# Changing a nanobody against a DUF6794 protein, one residue at a time

An arginine stands out from one helix of this binding site, beside a glutamate and near a patch of leucines and isoleucines. The target is a DUF6794 domain-containing protein from Methylomagnum ishizawai, possibly just one domain of it, and the binder is a 126-residue nanobody. All structures and binding outcomes here are predicted by computer, and none is measured.

Target sequence: MNTPHAPFDPKSEPDCPLTLHDAVARTLDHLSEREARIIAHLPETGLEELNRYGLGADIRKRFALWRGNRGLMAACGALNPEDASLEIIRAVWERLRAG

Starting nanobody: QVQLVESGGGLVQAGGSLRLSCAVSGRTSSIGTVGWFRQAPGKEREFVAGIIRLVGETYVADSAKGRFTISRDNAKNSVYLQMDSLKPEDTALYYCAASEGFLESFRKNPGNVDYWGQGTQVTVSS

The two are predicted to dock like this:
């Protein structure tokens, strides 16, 4: 469910990241230890499902991707919110597996 | 366009058991977490238990840990809350809930829930 809202404005939403690096950092900060372990143990083939529902849905809502955060989409090299959230998820996954 | 229908509530003596059911229907392909919240009179809704769809793992709130078990039956599109060793403090309206998100966002804030059931009353007498 989406609320009616004004178009995305970076000045009025300073907590929405505008770079891939910031998006990854904020996503990691929001994960519980349980969620981080779940993600770290997923095969790469599981990332599309995690993007479709679960973390991807949280990212798209939290970072205003459906409300026109085009700066973040561009920073992810993406043309739509689902591809942007997948790039963020992939980077998060890589960080969690390395650590 | 997701519908959640609870059943199984009722009156039970302390120490007893109840099993709540939630039938999940509609466009469920985007649902990432399903679970239960409860609301006692004069209190805010609180998380009770949830299942993460992606991996099937469950999480139960500390107040119910060891006493309540959440499970699902994919063939029946249903989620269950088995409540054992019930206490008067468990008296509440129990809601089935679902969200497109992950468990942490779901359990921390009822505002992150996308779909609610109508609720089923559980009353535990002393």
């Amino acid at each position: 469910m989406n609320t009616p809202h004004a178009p995305f404005d970076p000045k009025s939403e300073p907590d929405c990241p505008l770079t891939l690096h910031d998006a990854v950092a904020r996503t990691l900060d929001h994960l519980s230890e349980r969620e981080a372990r779940i993600i770290a143990h997923l095969p790469e083939t599981g990332l599309e499902e995690l993007n479709r529902y679960g973390l991807g849905a949280d990212i798209r809502k939290r970072f205003a991707l459906w409300r026109g955060n085009r700066g973040l989409m561009a920073a992810c090299g993406a043309l739509n919110p689902e591809d942007a959230s997948l790039e963020i998820i992939r980077a998060v996954w890589e960080r969690l597996r390395a650590g | 366009q997701v519908q959640l229908v609870e059943s199984g509530g009722g009156l039970v003596q302390a120490g007893g058991s109840l099993r709540l059911s939630c039938a999940v229907s509609g466009r469920t392909s985007s649902i990432g977490t399903v679970g239960w919240f409860r609301q006692a009179p004069g209190k805010e809704r609180e998380f009770v238990a949830g299942i993460i769809r992606l991996v099937g793992e469950t999480y139960v709130a500390d107040s119910a840990k060891g006493r309540f078990t959440i499970s699902r039956d994919n063939a029946k599109n249903s989620v269950y809350l088995q409540m054992d060793s019930l206490k008067p403090e468990d008296t509440a309206l129990y809601y089935c809930a679902a969200s497109e998100g992950f468990l942490e966002s779901f359990r921390k804030n009822p505002g992150n829930v996308d779909y609610w059931g109508q609720g089923t009353q559980v009353t535990v007498s002393s």

Numbering runs sequentially along each chain, without an antibody scheme. The nanobody meets the target mainly through CDR2 and CDR3. Each trial makes one change to the running best, initially the starting design, and is compared with it.

## 1. E57L

E57L, in CDR2, makes predicted affinity much lower. The glutamate forms a salt bridge with target R34, which leucine cannot do, and the model finds no reliable placement for the variant. That charge pairing probably matters.

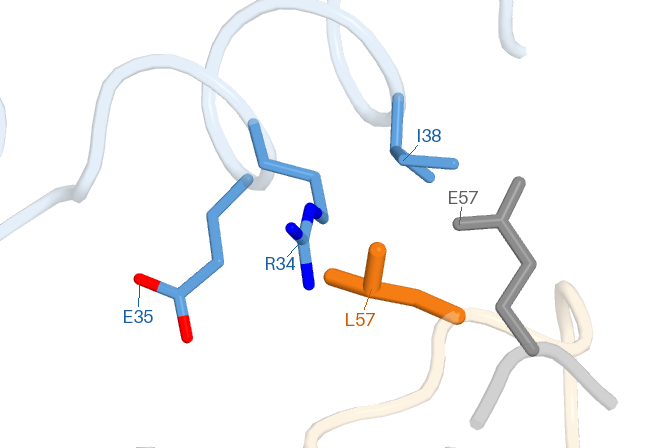
E57L near target R34, E35 and I38, with the old side chain gray, the new one orange and target residues blue. Throughout, dashed lines are the polar contacts of just the one model drawn; the discussion ignores those that don't recur across predictions.

## 2. T58S

With T58S, also in CDR2, the nanobody is far less likely to bind, by the model. The threonine only grazes target R34, yet the serine variant has no dependable binding position. The contacts don't explain this, though threonine's branched side chain may steady the local backbone.

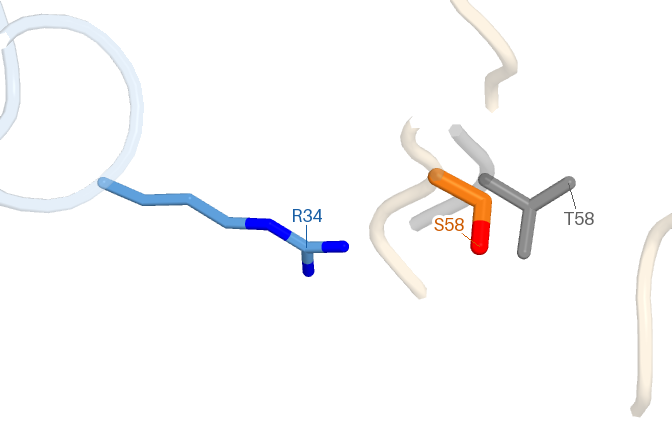
T58S beside target R34.

## 3. G101S

G101S, in CDR3, is computed to be strongly unfavorable. The glycine lies lightly against target G54, A57 and D58, and with serine the complex becomes uncertain. There may be no room for a side chain, or the loop may need a bend that only glycine makes easily.

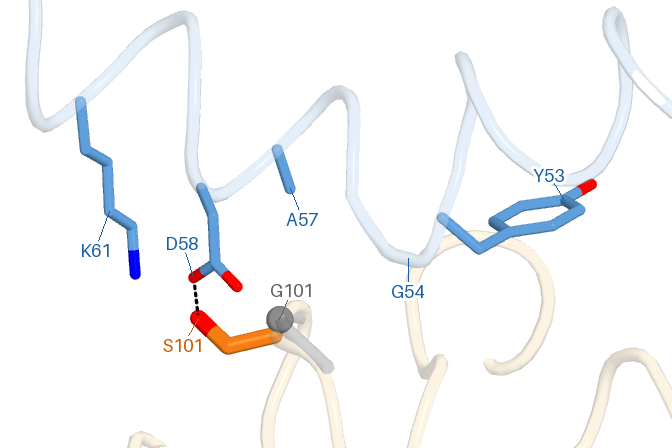
G101S with target Y53, G54, A57, D58 and K61.

## 4. G101N

Predicted affinity is much lower with G101N. Asparagine tolerates some glycine-like backbone angles and could offer hydrogen bonds near target D58, but the model cannot settle on a complex. Together with serine, this suggests that even a modest side chain is too much here.

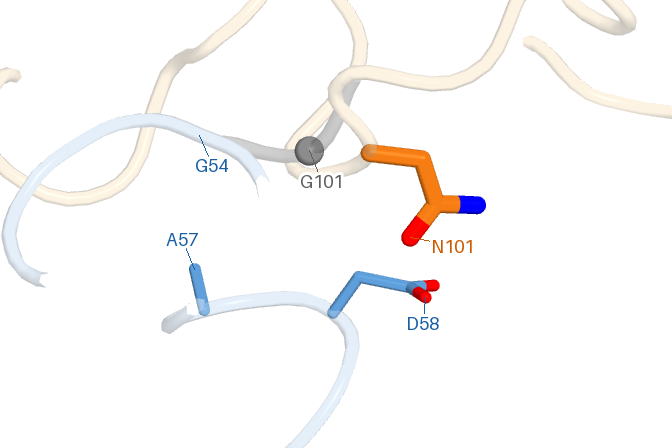
G101N with target G54, A57 and D58.

## 5. Y59E

Y59E, in CDR2, is computed to be favorable and becomes the running best. The tyrosine rests against target R34, whereas the glutamate forms a salt bridge with it, alongside binder E57. Elsewhere, binder T58 gains a backbone hydrogen bond to R34, and binder F102 reaches target L31. Surrounding the arginine's positive charge with carboxylates plausibly accounts for the gain.

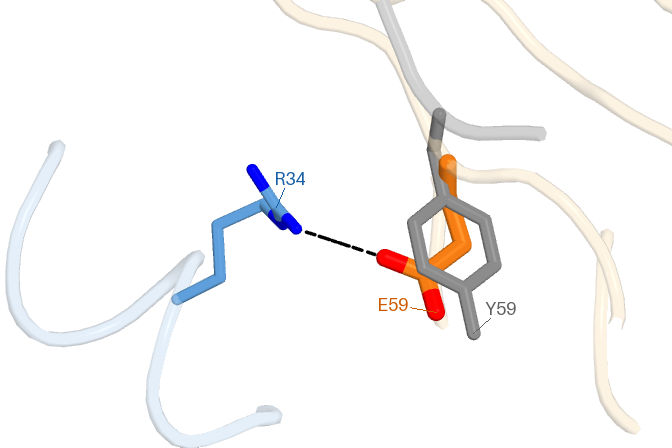
Y59E beside target R34.

## 6. I31V

I31V, in CDR1, leaves the nanobody much less likely to bind, by the model. Both residues merely brush target Y53, but binder L54 loses its contact with that tyrosine and binder F102 loses target L31. The effect looks indirect: isoleucine's extra carbon may help hold the neighboring loops in place.

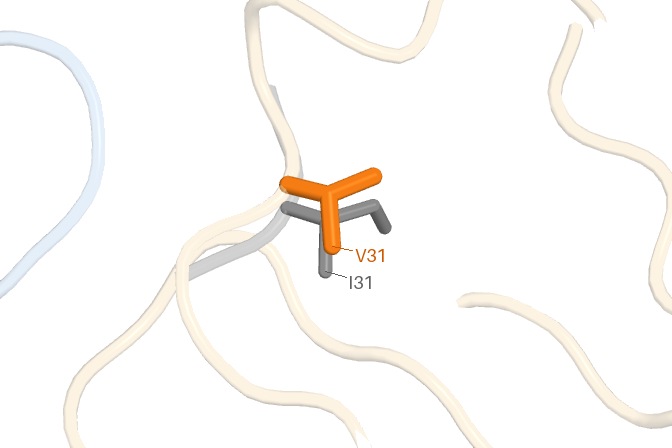
I31V, with no target residue close enough to be drawn.

## 7. R53W

The CDR2 change R53W is computed to be highly unfavorable. The binder's arginine lies against the ring of target Y53, and with tryptophan no trustworthy complex emerges. Two aromatic rings can stack in principle, but a rigid indole may fit poorly where a flexible, positive chain sits.

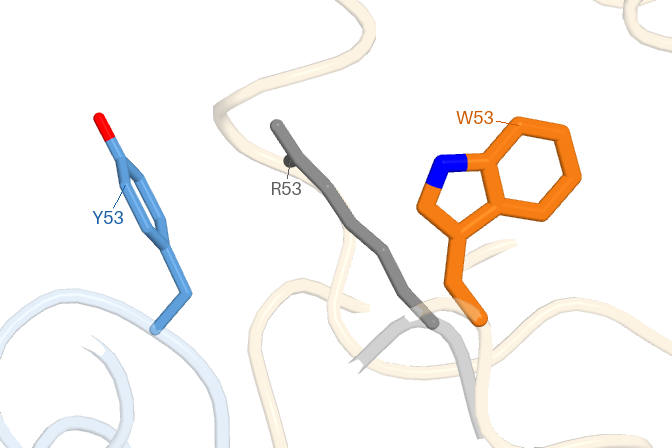
R53W beside target Y53.

## 8. L54F

Putting L54F into CDR2 gives a far lower predicted affinity. The leucine nestles among target L42, E49, L50 and Y53, while the phenylalanine variant cannot be placed with confidence. Both side chains are hydrophobic, so the larger, flatter shape is the likely problem.

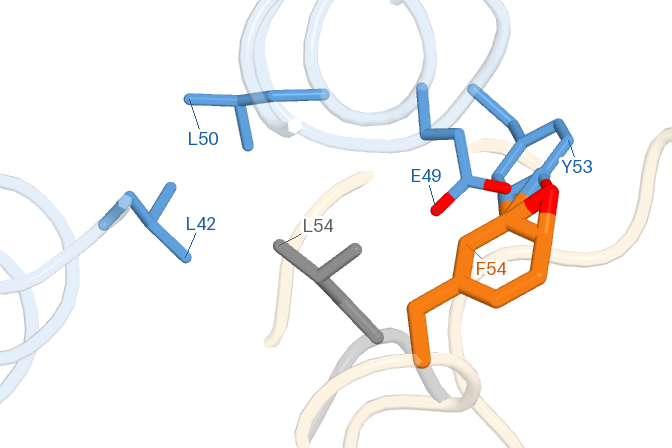
L54F among target L42, E49, L50 and Y53.

## 9. R53Y

By the model, R53Y makes binding far less likely. The arginine's contact with target Y53 gives way to an uncertain complex, as it does with tryptophan. Both aromatics remove positive charge and flexibility, and either loss could be responsible.

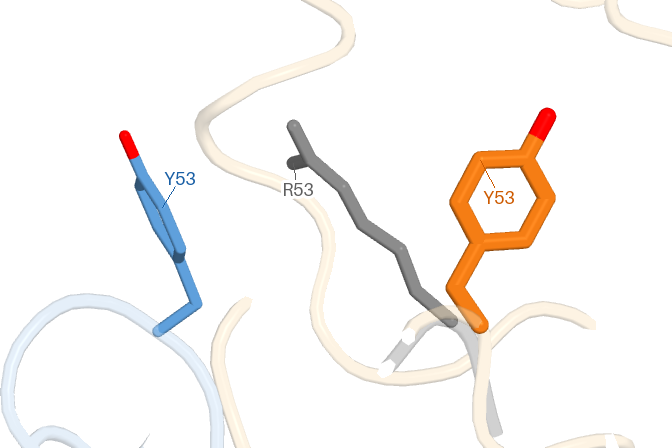
R53Y beside target Y53.

## 10. F102I

Predicted affinity falls sharply with F102I in CDR3. The phenylalanine sits among target L31, E35, I39, L50, G54 and L55, with a backbone hydrogen bond to target D58. The isoleucine variant has no convincing bound position, probably because its shorter, branched side chain cannot fill this largely hydrophobic pocket.

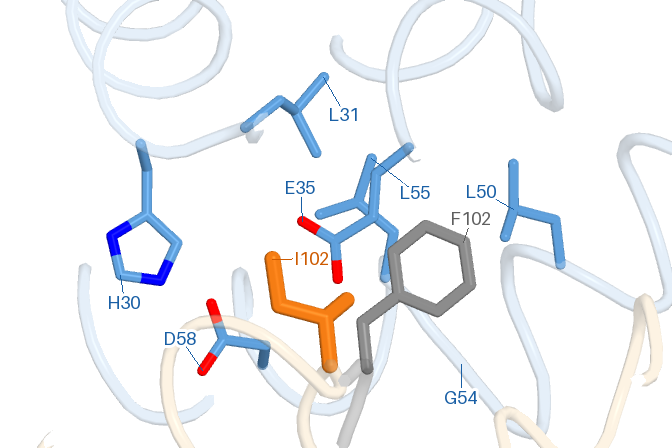
F102I with surrounding target residues, including L31, E35, L50, L55 and D58.

## 11. L103V

L103V, next along CDR3, is computed to be very unfavorable. The leucine makes a backbone hydrogen bond to target E35, which valine could also make, yet the modelled complex becomes unreliable. Branching so close to the backbone may distort the loop, but the contacts don't establish that.

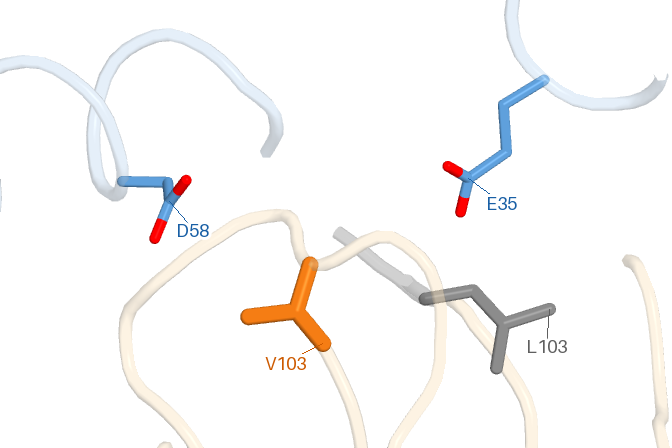
L103V near target E35 and D58.

## 12. R53K

Predicted affinity is higher with R53K, which joins Y59E in the running best. Lysine lies against target Y53 just as arginine does, and binder T58 loses its backbone hydrogen bond to target R34, so the contacts don't explain the gain. Taken with the two aromatics, the result suggests that a slender, flexible, positive side chain suits this spot.

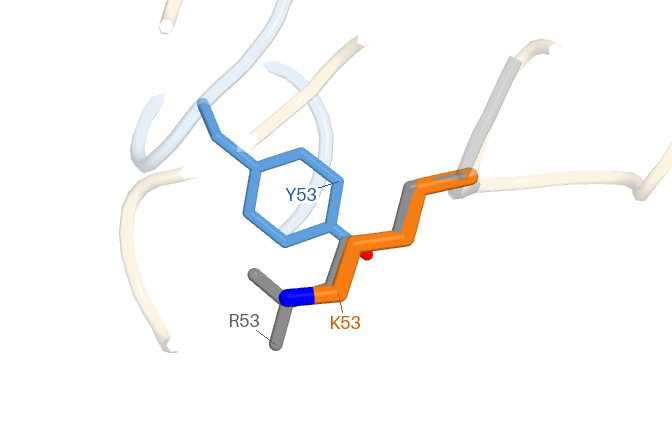
R53K beside target Y53.

## 13. E57Y

With E57Y, the model rates binding as much less likely. In the running best, the glutamate both pairs with target R34 and touches target I38, and the tyrosine variant yields no dependable complex. Leucine and tyrosine differ in shape but both lack negative charge, which points to the salt bridge, even with binder E59 now present.

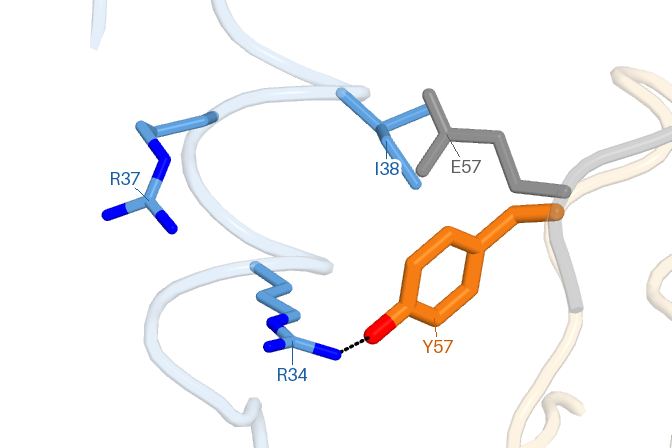
E57Y near target R34, R37 and I38.

## 14. G111P

G111P, in CDR3, is computed to be strongly unfavorable. The glycine has only a faint contact with target K61, and the proline variant's placement is uncertain. Swapping the most flexible backbone for the most constrained may reshape the loop.

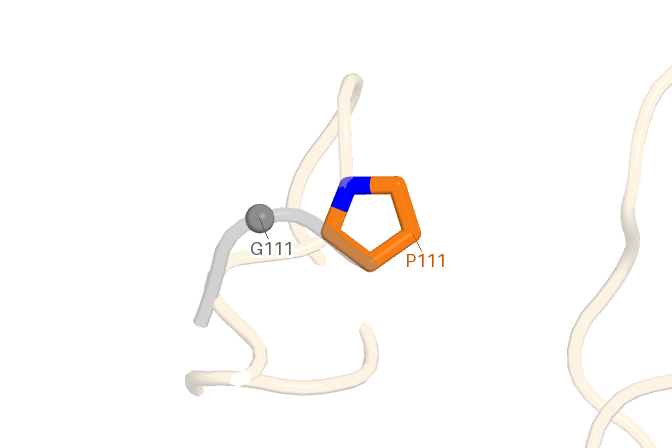
G111P, with no target residue near enough to be shown.

## 15. E104Q

The CDR3 change E104Q brings a much lower predicted affinity. The glutamate rests on target S32 and makes a backbone hydrogen bond to target E35. Glutamine could do both, and removing a charge near E35 might seem helpful, but the model loses confidence in the complex. The contacts leave this unexplained.

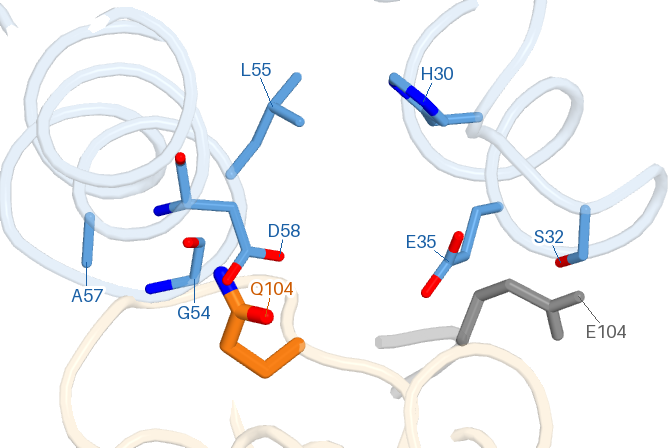
E104Q laid onto the earlier design's pose, with target residues including S32, E35 and D58.

## 16. S105K

S105K, in CDR3, makes the nanobody far less likely to bind, by the model. The serine hydrogen-bonds to target D58, and although lysine might pair with that aspartate, no reliable complex results. The long chain may be too large for a gap that suits a small hydroxyl.

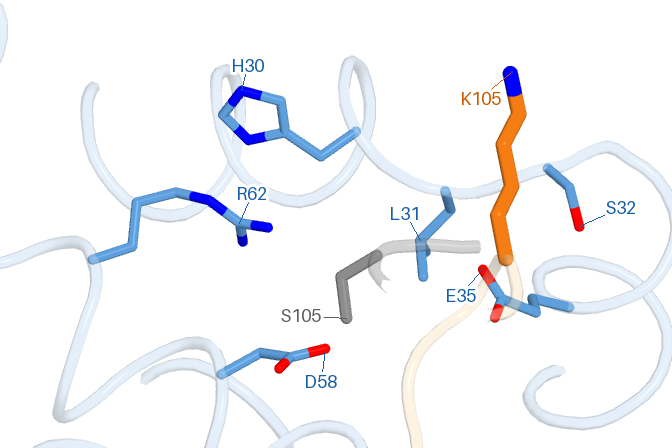
S105K laid onto the earlier design's pose, with target residues including E35, D58 and R62.

## The overall best

The overall best carries R53K+Y59E. Its modelled interface is confident, and its predicted affinity is much higher than the starting design's.

Final nanobody: QVQLVESGGGLVQAGGSLRLSCAVSGRTSSIGTVGWFRQAPGKEREFVAGIIKLVGETEVADSAKGRFTISRDNAKNSVYLQMDSLKPEDTALYYCAASEGFLESFRKNPGNVDYWGQGTQVTVSS

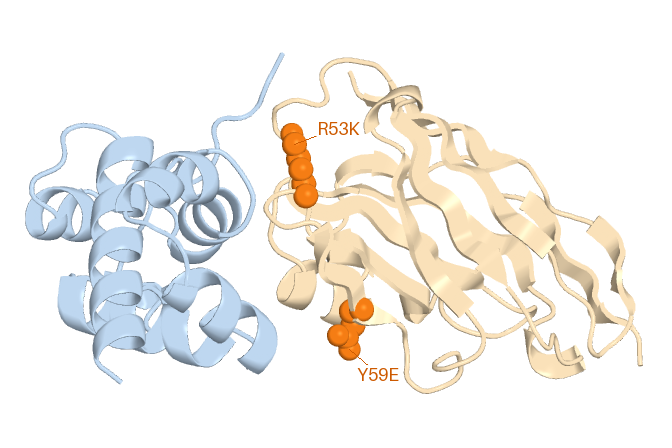
The whole final complex, with the target pale blue, the binder pale orange and the side chains changed from the start as orange spheres.

## What this target wants

The predictions favor negative charge around target R34, supplied by binder E57 and E59. They favor an aromatic ring at binder F102 for the pocket lined by target L31, I39, L50 and L55, and leucine at binder position 54 beside target L42 and L50. Against target Y53, lysine is the best of the residues tried at binder position 53.

CDR3 adds backbone hydrogen bonds from E100 to target G54, from F102 to target D58, and from L103 and E104 to target E35, while the small, polar S105 also bonds to D58. The model favors keeping this stretch intact, along with binder G101 and G111.

On the binder, the predictions argue against aromatics at 53 and 54, uncharged residues at 57 and a long side chain at 105. Conservative swaps also call for caution, since I31V, T58S, L103V and E104Q all bring large computed losses.